# Editing a minibinder against Mitsuokella NADH-quinone oxidoreductase

The target is NADH-quinone oxidoreductase from Mitsuokella.

Target sequence: MKQRCLTEGELLRLKKKFPTISIEESTRPAIYASCEELVPLVAFLKTDADLSFTHLSCLTAVDLKDAIDVVYYLFSELLDACAVIKVRLDRDTPEVPSITGVFPGANFEEREVYDLMGVRFAGHPDLRRILMPENFEGHPLRKDFVYKKPVPPKAIRTGTRKEAEA

Starting binder: MNEEFKLLIREFRAVAAKNGPESQEEIKRDFQILLDGFFDAHEKHMPEDDEESEEAFRKEVREIIEAYKRRR

Here is the predicted structure of the unmutated complex.
Amino acid sequence: MKQRCLTEGELLRLKKKFPTISIEESTRPAIYASCEELVPLVAFLKTDADLSFTHLSCLTAVDLKDAIDVVYYLFSELLDACAVIKVRLDRDTPEVPSITGVFPGANFEEREVYDLMGVRFAGHPDLRRILMPENFEGHPLRKDFVYKKPVPPKAIRTGTRKEAEA
Amino acid sequence: MNEEFKLLIREFRAVAAKNGPESQEEIKRDFQILLDGFFDAHEKHMPEDDEESEEAFRKEVREIIEAYKRRR
Repeated sequence: MKQRCLTEGELLRLKKKFPTISIEESTRPAIYASCEELVPLVAFLKTDADLSFTHLSCLTAVDLKDAIDVVYYLFSELLDACAVIKVRLDRDTPEVPSITGVFPGANFEEREVYDLMGVRFAGHPDLRRILMPENFEGHPLRKDFVYKKPVPPKAIRTGTRKEAEA
Repeated sequence: MNEEFKLLIREFRAVAAKNGPESQEEIKRDFQILLDGFFDAHEKHMPEDDEESEEAFRKEVREIIEAYKRRR
């Protein structure tokens, strides 16, 4: 790991400002935020002069069988540090606010997570599938996904080039 | 099936990250080719029927992934 984690002092500062977050203690601490605190938290991490987490390195989701975690990796060049934020969602109706209002670069990564894991991102400007075919049933990276019969071929009757429909 | 599909997606994303930014259309096209091959292999081997079919499916999925990585 090239980048350091947030220090205990930095985490305590965040906990004071966002009292409902919790810290997953380990060699790589993570911050669990509520849906309500997510956008204010990432906005604060980005804009605070001493933190300056201006880069979204990665956005992904993990299916834990009884829940889905959305995981955000933020990077600060100022601190040379990575911050890990997790939001734990109900597995049956997973919904979390979009962070595209803070990190416009999250647009396609949120669509990927929606497409593959079924997490909805409230307030996303154009939430639709990006990898799987538009009419594909289900979200293939979920642990409860059951493969169904192959999707019938999509014939493009114009015949010039086959392009995937979104 | 989820394990093999996760592998396909993980390896696709790793190759895409290594090659840098590509057009949205090129990324979607490449993934569609892999996806078509994956589902064709699933239909061909019917891996839920027995362990031998499952192993043949896994082998073909890995071959599809390796061919993609070699091309890129």

All structures and binding effects here are computed rather than measured, so they may be mistaken.

## Variant 1: I9→T

Binder I9 sits in helix 1, and its contacts are unknown because the starting design cannot be placed reliably on the target. With I9→T, predicted affinity holds about steady. The smaller, more polar threonine leaves the placement unresolved, and the start remains the working design.

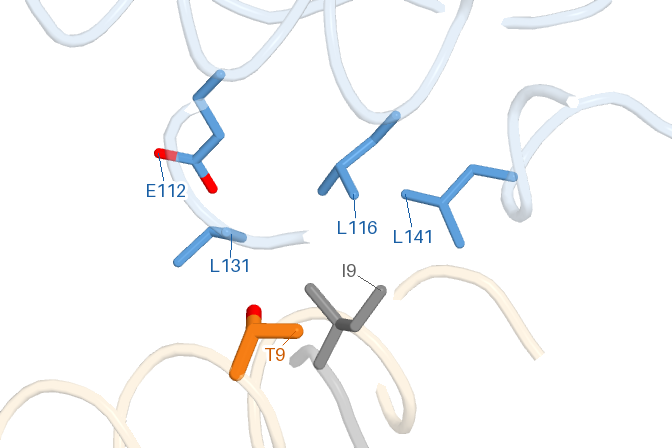
I9→T, with the old side chain in gray, the new one in orange, and target E112, L116, L131 and L141 in blue. Here and below, any dashes link polar atoms that lie close in one sampled model; only those that persist from model to model count as bonds in the text.

## Variant 2: R13→P + F39→N

Binder R13 in helix 1 and F39 in helix 2 likewise have no assignable contacts. Built from the working design, the R13→P + F39→N variant is predicted to be the weaker binder. Its placement is also uncertain. Proline may disrupt helix 1, and asparagine gives up a large hydrophobic surface, so either could be responsible.

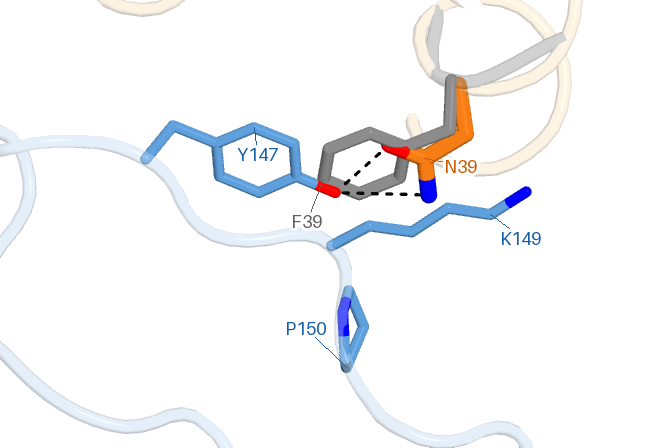
F39→N near target Y147, K149 and P150, with the old binder laid onto the new pose.

## Variant 3: N2→W + Q24→Y

These edits put aromatic rings near the start of each binder helix, replacing polar residues whose partners are unknown. The expectation is that N2→W + Q24→Y weakens binding. No dependable structure emerges to explain why.

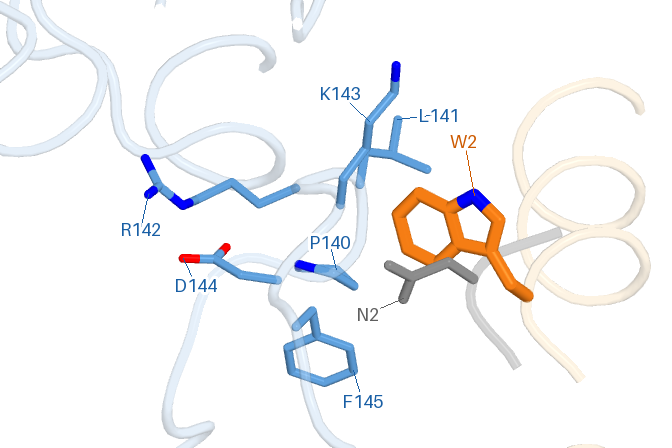
N2→W beside the target stretch from P140 to F145.

## Variant 4: I9→V

Binder I9, still without known contacts, is shortened by one carbon. Next to the working design, the I9→V variant is predicted to bind better, and it is carried forward.

The binder now settles into a definite position, with V9 against target L116. Valine is about the size of threonine, which did not help, so this site probably favors a side chain that is both compact and nonpolar.

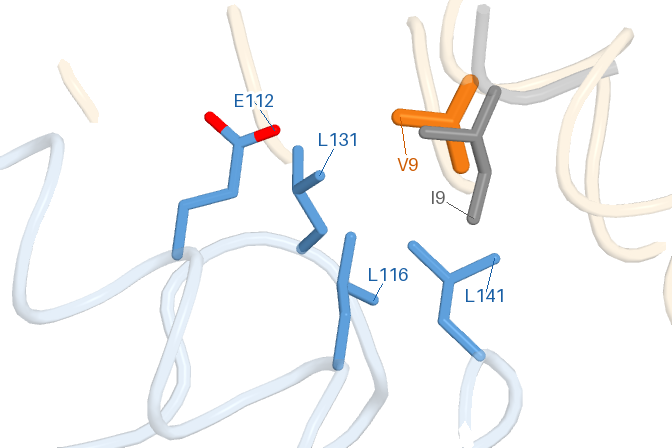
I9→V among target E112, L116, L131 and L141.

## Variant 5: I27→F + E43→Y

In helix 2, binder I27 grazes target L131, while binder E43 lies against target K149 in a salt bridge. Modelled binding deteriorates after I27→F + E43→Y. The new contacts are uncertain, but losing the charge pair or crowding position 27 could account for the decline.

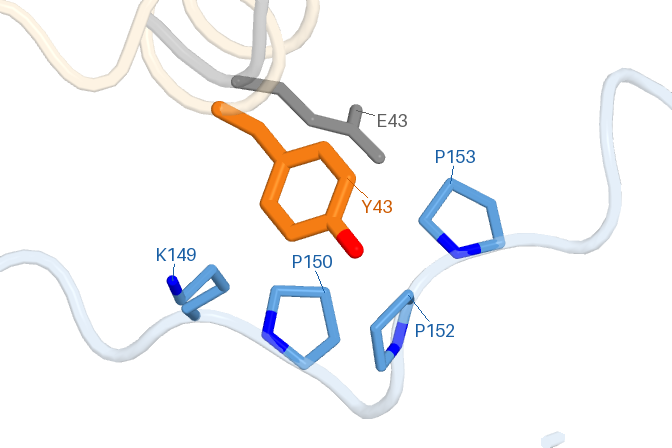
E43→Y near target K149, P150, P152 and P153.

## Variant 6: R13→V + F39→Y

Binder R13 forms a salt bridge with target E112, and binder F39 nestles against target M132, F136 and Y147. When the binder is modified through R13→V + F39→Y, its predicted affinity falls sharply. The complex becomes poorly defined. Valine cannot pair with an acid, and tyrosine brings a hydroxyl to a largely nonpolar patch, so both edits are suspects.

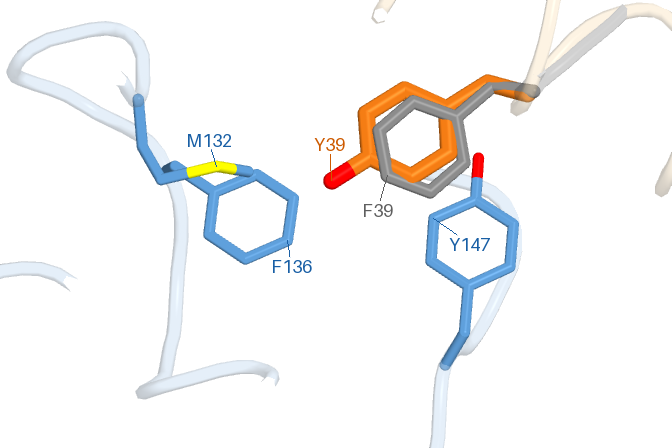
F39→Y laid onto the earlier design's pose, beside target M132, F136 and Y147.

## Variant 7: F39→I

Here the only change is to binder F39, the ring against target M132, F136 and Y147. Made from the working design, the F39→I variant is computed to be the weaker binder. It has no reliable placement. Since isoleucine is also hydrophobic, the ring's reach or flat shape probably matters.

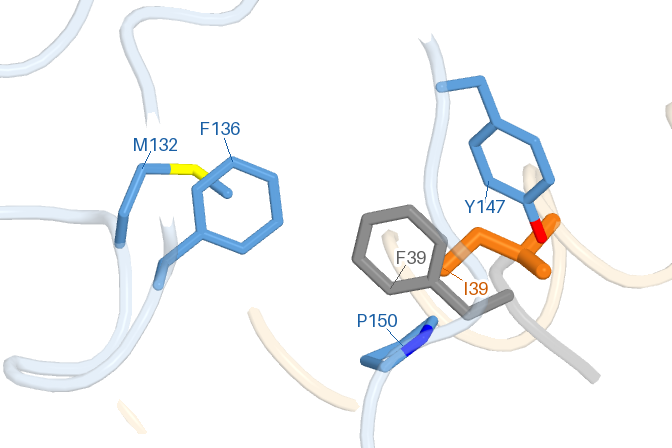
F39→I with target M132, F136, Y147 and P150.

## Variant 8: K28→G + Q32→A

In helix 2, binder K28 rests on target I130, near the like charge of target R128, and binder Q32 brushes target P133. The prediction is that K28→G + Q32→A weakens binding. The docking becomes doubtful. Lost packing and glycine's tendency to loosen helices may outweigh any relief from repulsion.

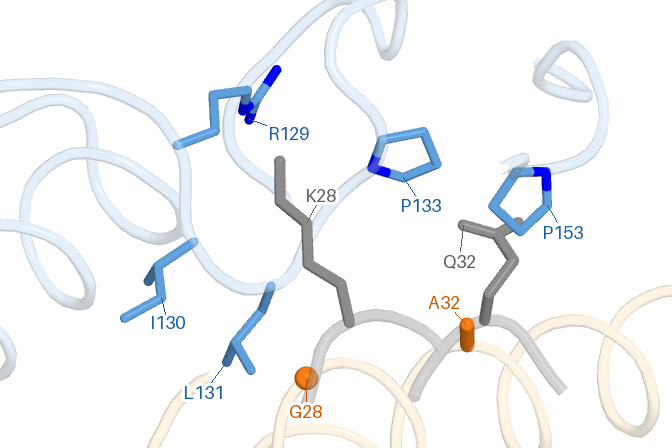
K28→G + Q32→A near target R129, I130, L131 and P133.

## Variant 9: E22→T + Q24→D

Binder E22 lies in a loop and has no lasting target contact. Binder Q24, in helix 2, touches target F108 and hydrogen-bonds to target R111. Compared with the working design, the E22→T + Q24→D variant is predicted to bind far better, and both edits are kept.

D24 forms salt bridges with target R111 and R128, despite the nearby negative charge of target D126. Elsewhere, binder F5 and F38 gain contact with target Y147, and binder I27 with target I130, while binder N2 loses a hydrogen bond to the target backbone at P140. Pairing an acid with the arginines is the likeliest benefit, although its effect cannot be separated from that of E22→T.

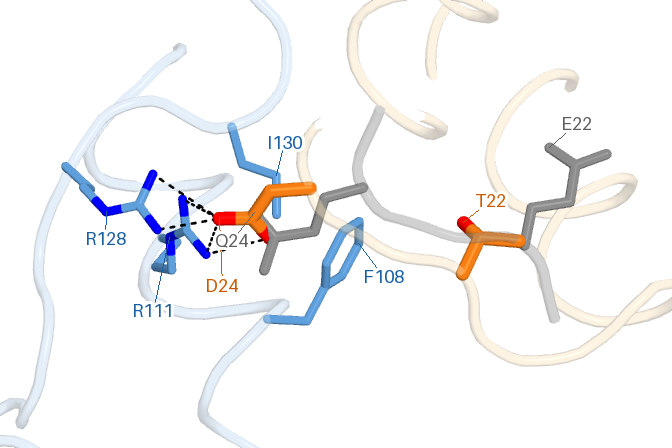
E22→T + Q24→D with target F108, R111, R128 and I130.

## Variant 10: I27→E + E43→H

Binder I27 now leans on target I130, while binder E43 has no consistent partner in this working design. Predicted binding deteriorates greatly after I27→E + E43→H.

Neither new residue holds onto the target. The binder shifts, and its F5, V9 and F12 lose their packing against target Y147, L116 and L131, respectively. Putting a charge at a hydrophobic contact may be what unseats it.

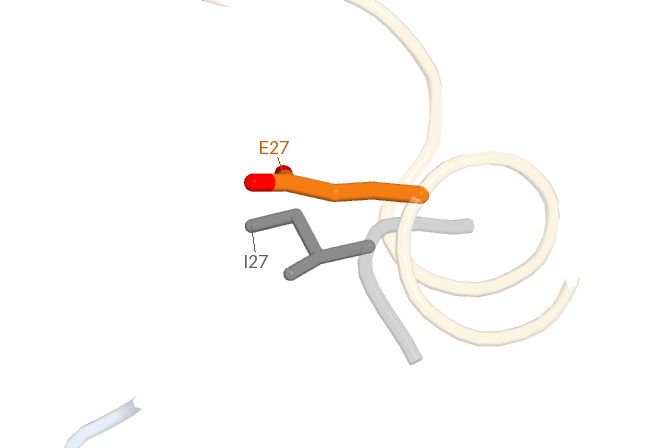
I27→E, with the old binder laid onto the new pose and no target residue close enough to draw.

## Variant 11: F31→V + F38→H

Binder F31 and F38, both in helix 2, meet target L131 and Y147, respectively. With F31→V + F38→H, computed affinity drops steeply. No trustworthy arrangement remains, perhaps because both replacements offer less hydrophobic surface.

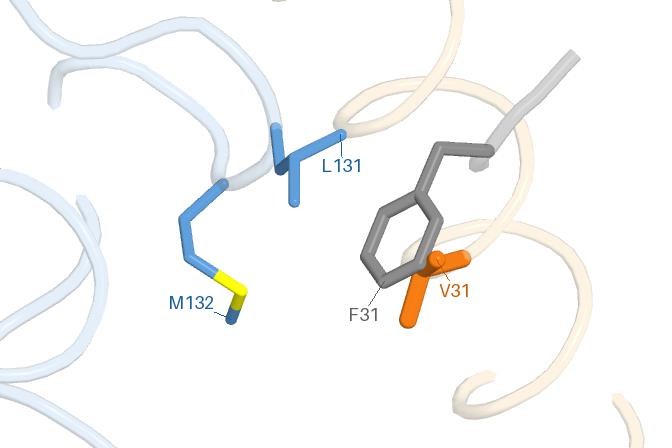
F31→V laid onto the earlier design's pose, beside target L131 and M132.

## Variant 12: K28→Y + F31→V

Binder K28 and F31 cover the adjacent target loop residues I130 and L131. Derived from the working design, the K28→Y + F31→V variant is predicted to be much the weaker binder. Its contacts cannot be assigned. Sharing F31→V with the previous variant casts suspicion on that edit, though neither variant isolates it.

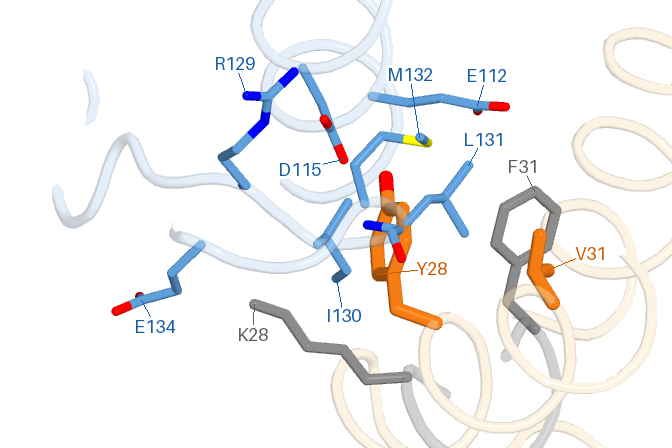
K28→Y + F31→V laid onto the earlier design's pose, near target R129, I130, L131, M132 and E134.

## Variant 13: R13→K + D30→E

Binder R13 forms salt bridges with target E109 and E112 and lies along the latter. Binder D30, in helix 2, has no regular target partner. R13→K + D30→E is expected to strengthen binding, and the pair joins the working design.

K13 keeps the packing and salt bridge with target E112 only, E30 remains unengaged, and binder E43 regains its bridge to target K149. These contacts do not clearly explain the gain or show which edit supplies it.

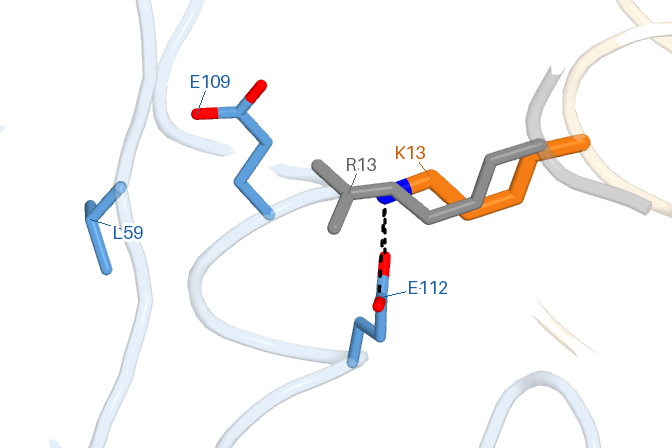
R13→K near target L59, E109 and E112.

## Variant 14: K13→G

This edit removes the binder side chain that pairs with target E112. Next to the working design, the K13→G variant is modelled as binding far worse. Its position on the target is unclear. Glycine sacrifices charge, packing and helix stability together, and each may contribute.

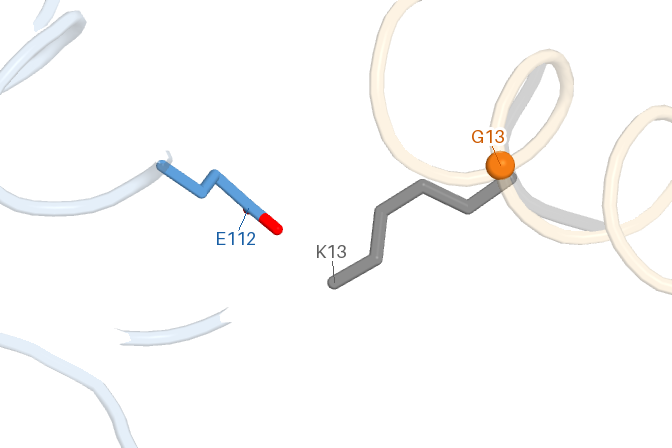
K13→G laid onto the earlier design's pose, beside target E112.

## Variant 15: F31→M

Binder F31, which presses on target L131, now changes alone. Computed binding deteriorates severely after F31→M. The binder no longer docks convincingly. Methionine is hydrophobic but flexible, which suggests that this position needs the broad, rigid ring.

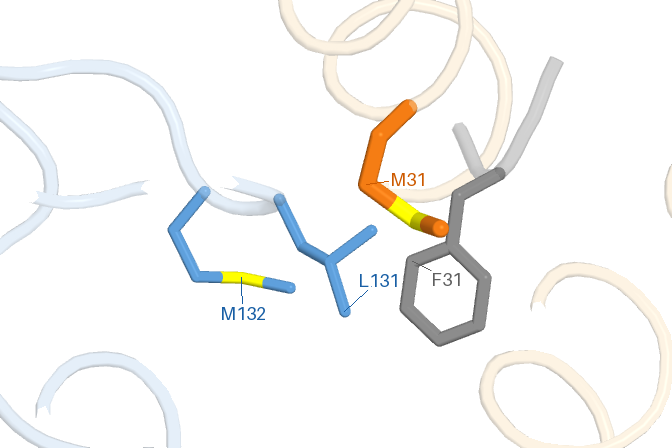
F31→M with target L131 and M132.

## Variant 16: N2→R

Binder N2 hydrogen-bonds to the target backbone at L141. When the binder is modified through N2→R, its predicted affinity stays about level, so the working design keeps N2.

R2 preserves that bond and reaches target K143. Binder E43 adds packing against target K149, but binder K28 loses a hydrogen bond to the target backbone at R129. The gains and the loss may cancel.

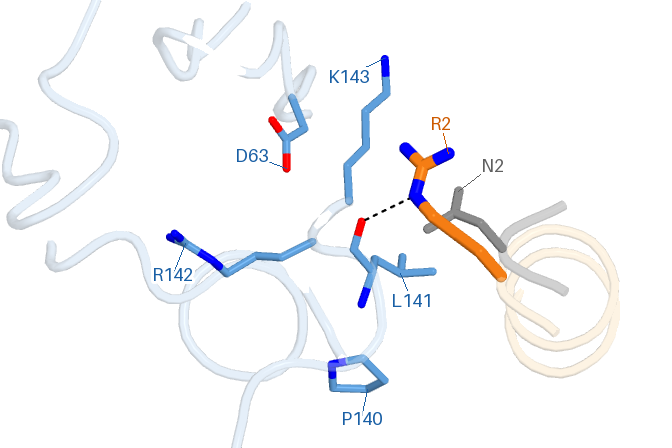
N2→R near target P140, L141, R142 and K143.

## Variant 17: E43→P

Binder E43, late in helix 2, forms a salt bridge with target K149. Built from the working design, the E43→P variant is predicted to be the weaker binder. P43 makes no sustained target contact. The missing bridge is a plausible cause, and proline may also distort the helix.

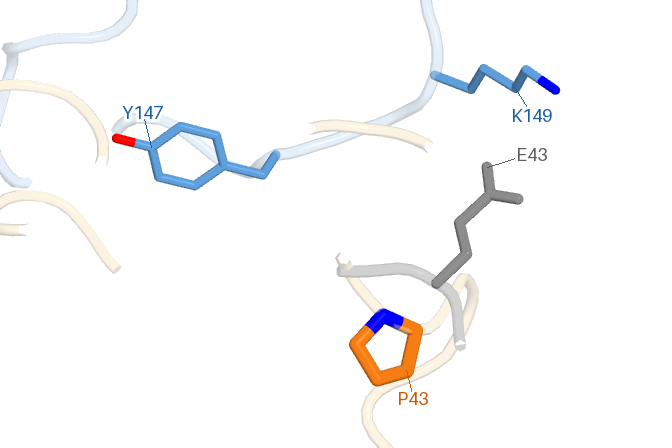
E43→P beside target Y147 and K149.

## Variant 18: V9→K + F31→S

Binder V9 touches target L116 and L131, and binder F31 shares the contact with L131. The expectation is that V9→K + F31→S weakens binding greatly. The resulting complex is too uncertain to read, but charged and polar side chains probably suit these leucines poorly.

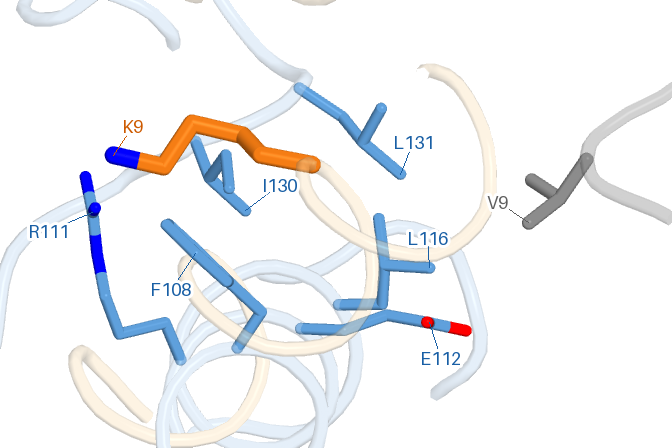
V9→K laid onto the earlier design's pose, near target E112, L116, I130 and L131.

## Variant 19: K13→L + F39→L

Binder K13 pairs with target E112, and binder F39 sits against target F136 and Y147. Compared with the working design, the K13→L + F39→L variant is predicted to bind far worse.

L13 touches target E112 and L131 but cannot form a salt bridge. L39 keeps target Y147 but loses F136, and binder N2 loses its bond to the target backbone at L141. Leucine's packing apparently fails to replace the charge, the ring or both.

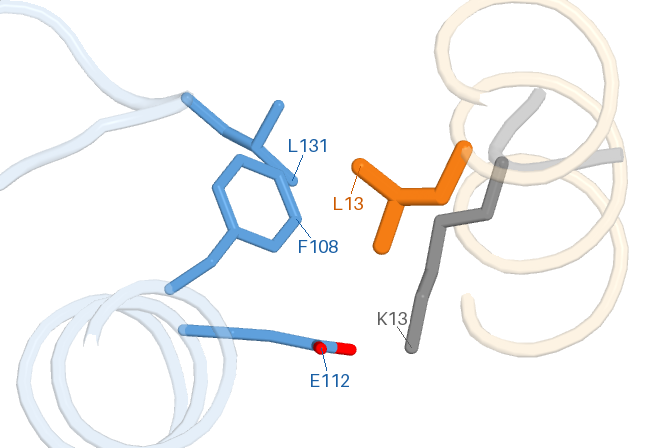
K13→L among target F108, E112 and L131.

## The final design

The best design overall is variant 13, which carries I9→V + R13→K + E22→T + Q24→D + D30→E. It is predicted to bind far better than the start, and its interface is modelled with confidence.

Final sequence: MNEEFKLLVREFKAVAAKNGPTSDEEIKREFQILLDGFFDAHEKHMPEDDEESEEAFRKEVREIIEAYKRRR

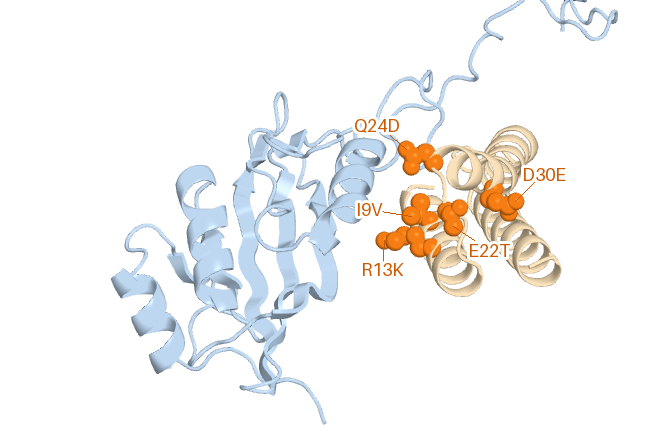
The final complex, with the target in pale blue, the binder in pale orange, and side chains that differ from the start as orange spheres.

## What this target wants from a binder

The predictions favor a hydrophobic center with closely matched shapes. On the binder, that means a compact valine at position 9 against target L116 and L131, phenylalanine at 31 against target L131, and phenylalanine at 39 against target F136 and Y147. Binder F5, F12, I27 and L35 extend this surface, though none is tested alone.

Around that center, the predictions favor complementary charges: binder K13 for target E112, binder D24 for target R111 and R128, and binder E43 for target K149. Binder K28 combines packing on target I130 with a salt bridge to target E134 and a hydrogen bond to the target backbone. At binder position 2, either asparagine or arginine can bond to the backbone of target L141.

They argue against removing those charges, putting polar groups in the hydrophobic center, or introducing glycine or proline at helical contact positions. Even hydrophobic substitutes for binder F31 and F39 lower predicted affinity, so those rings are best retained.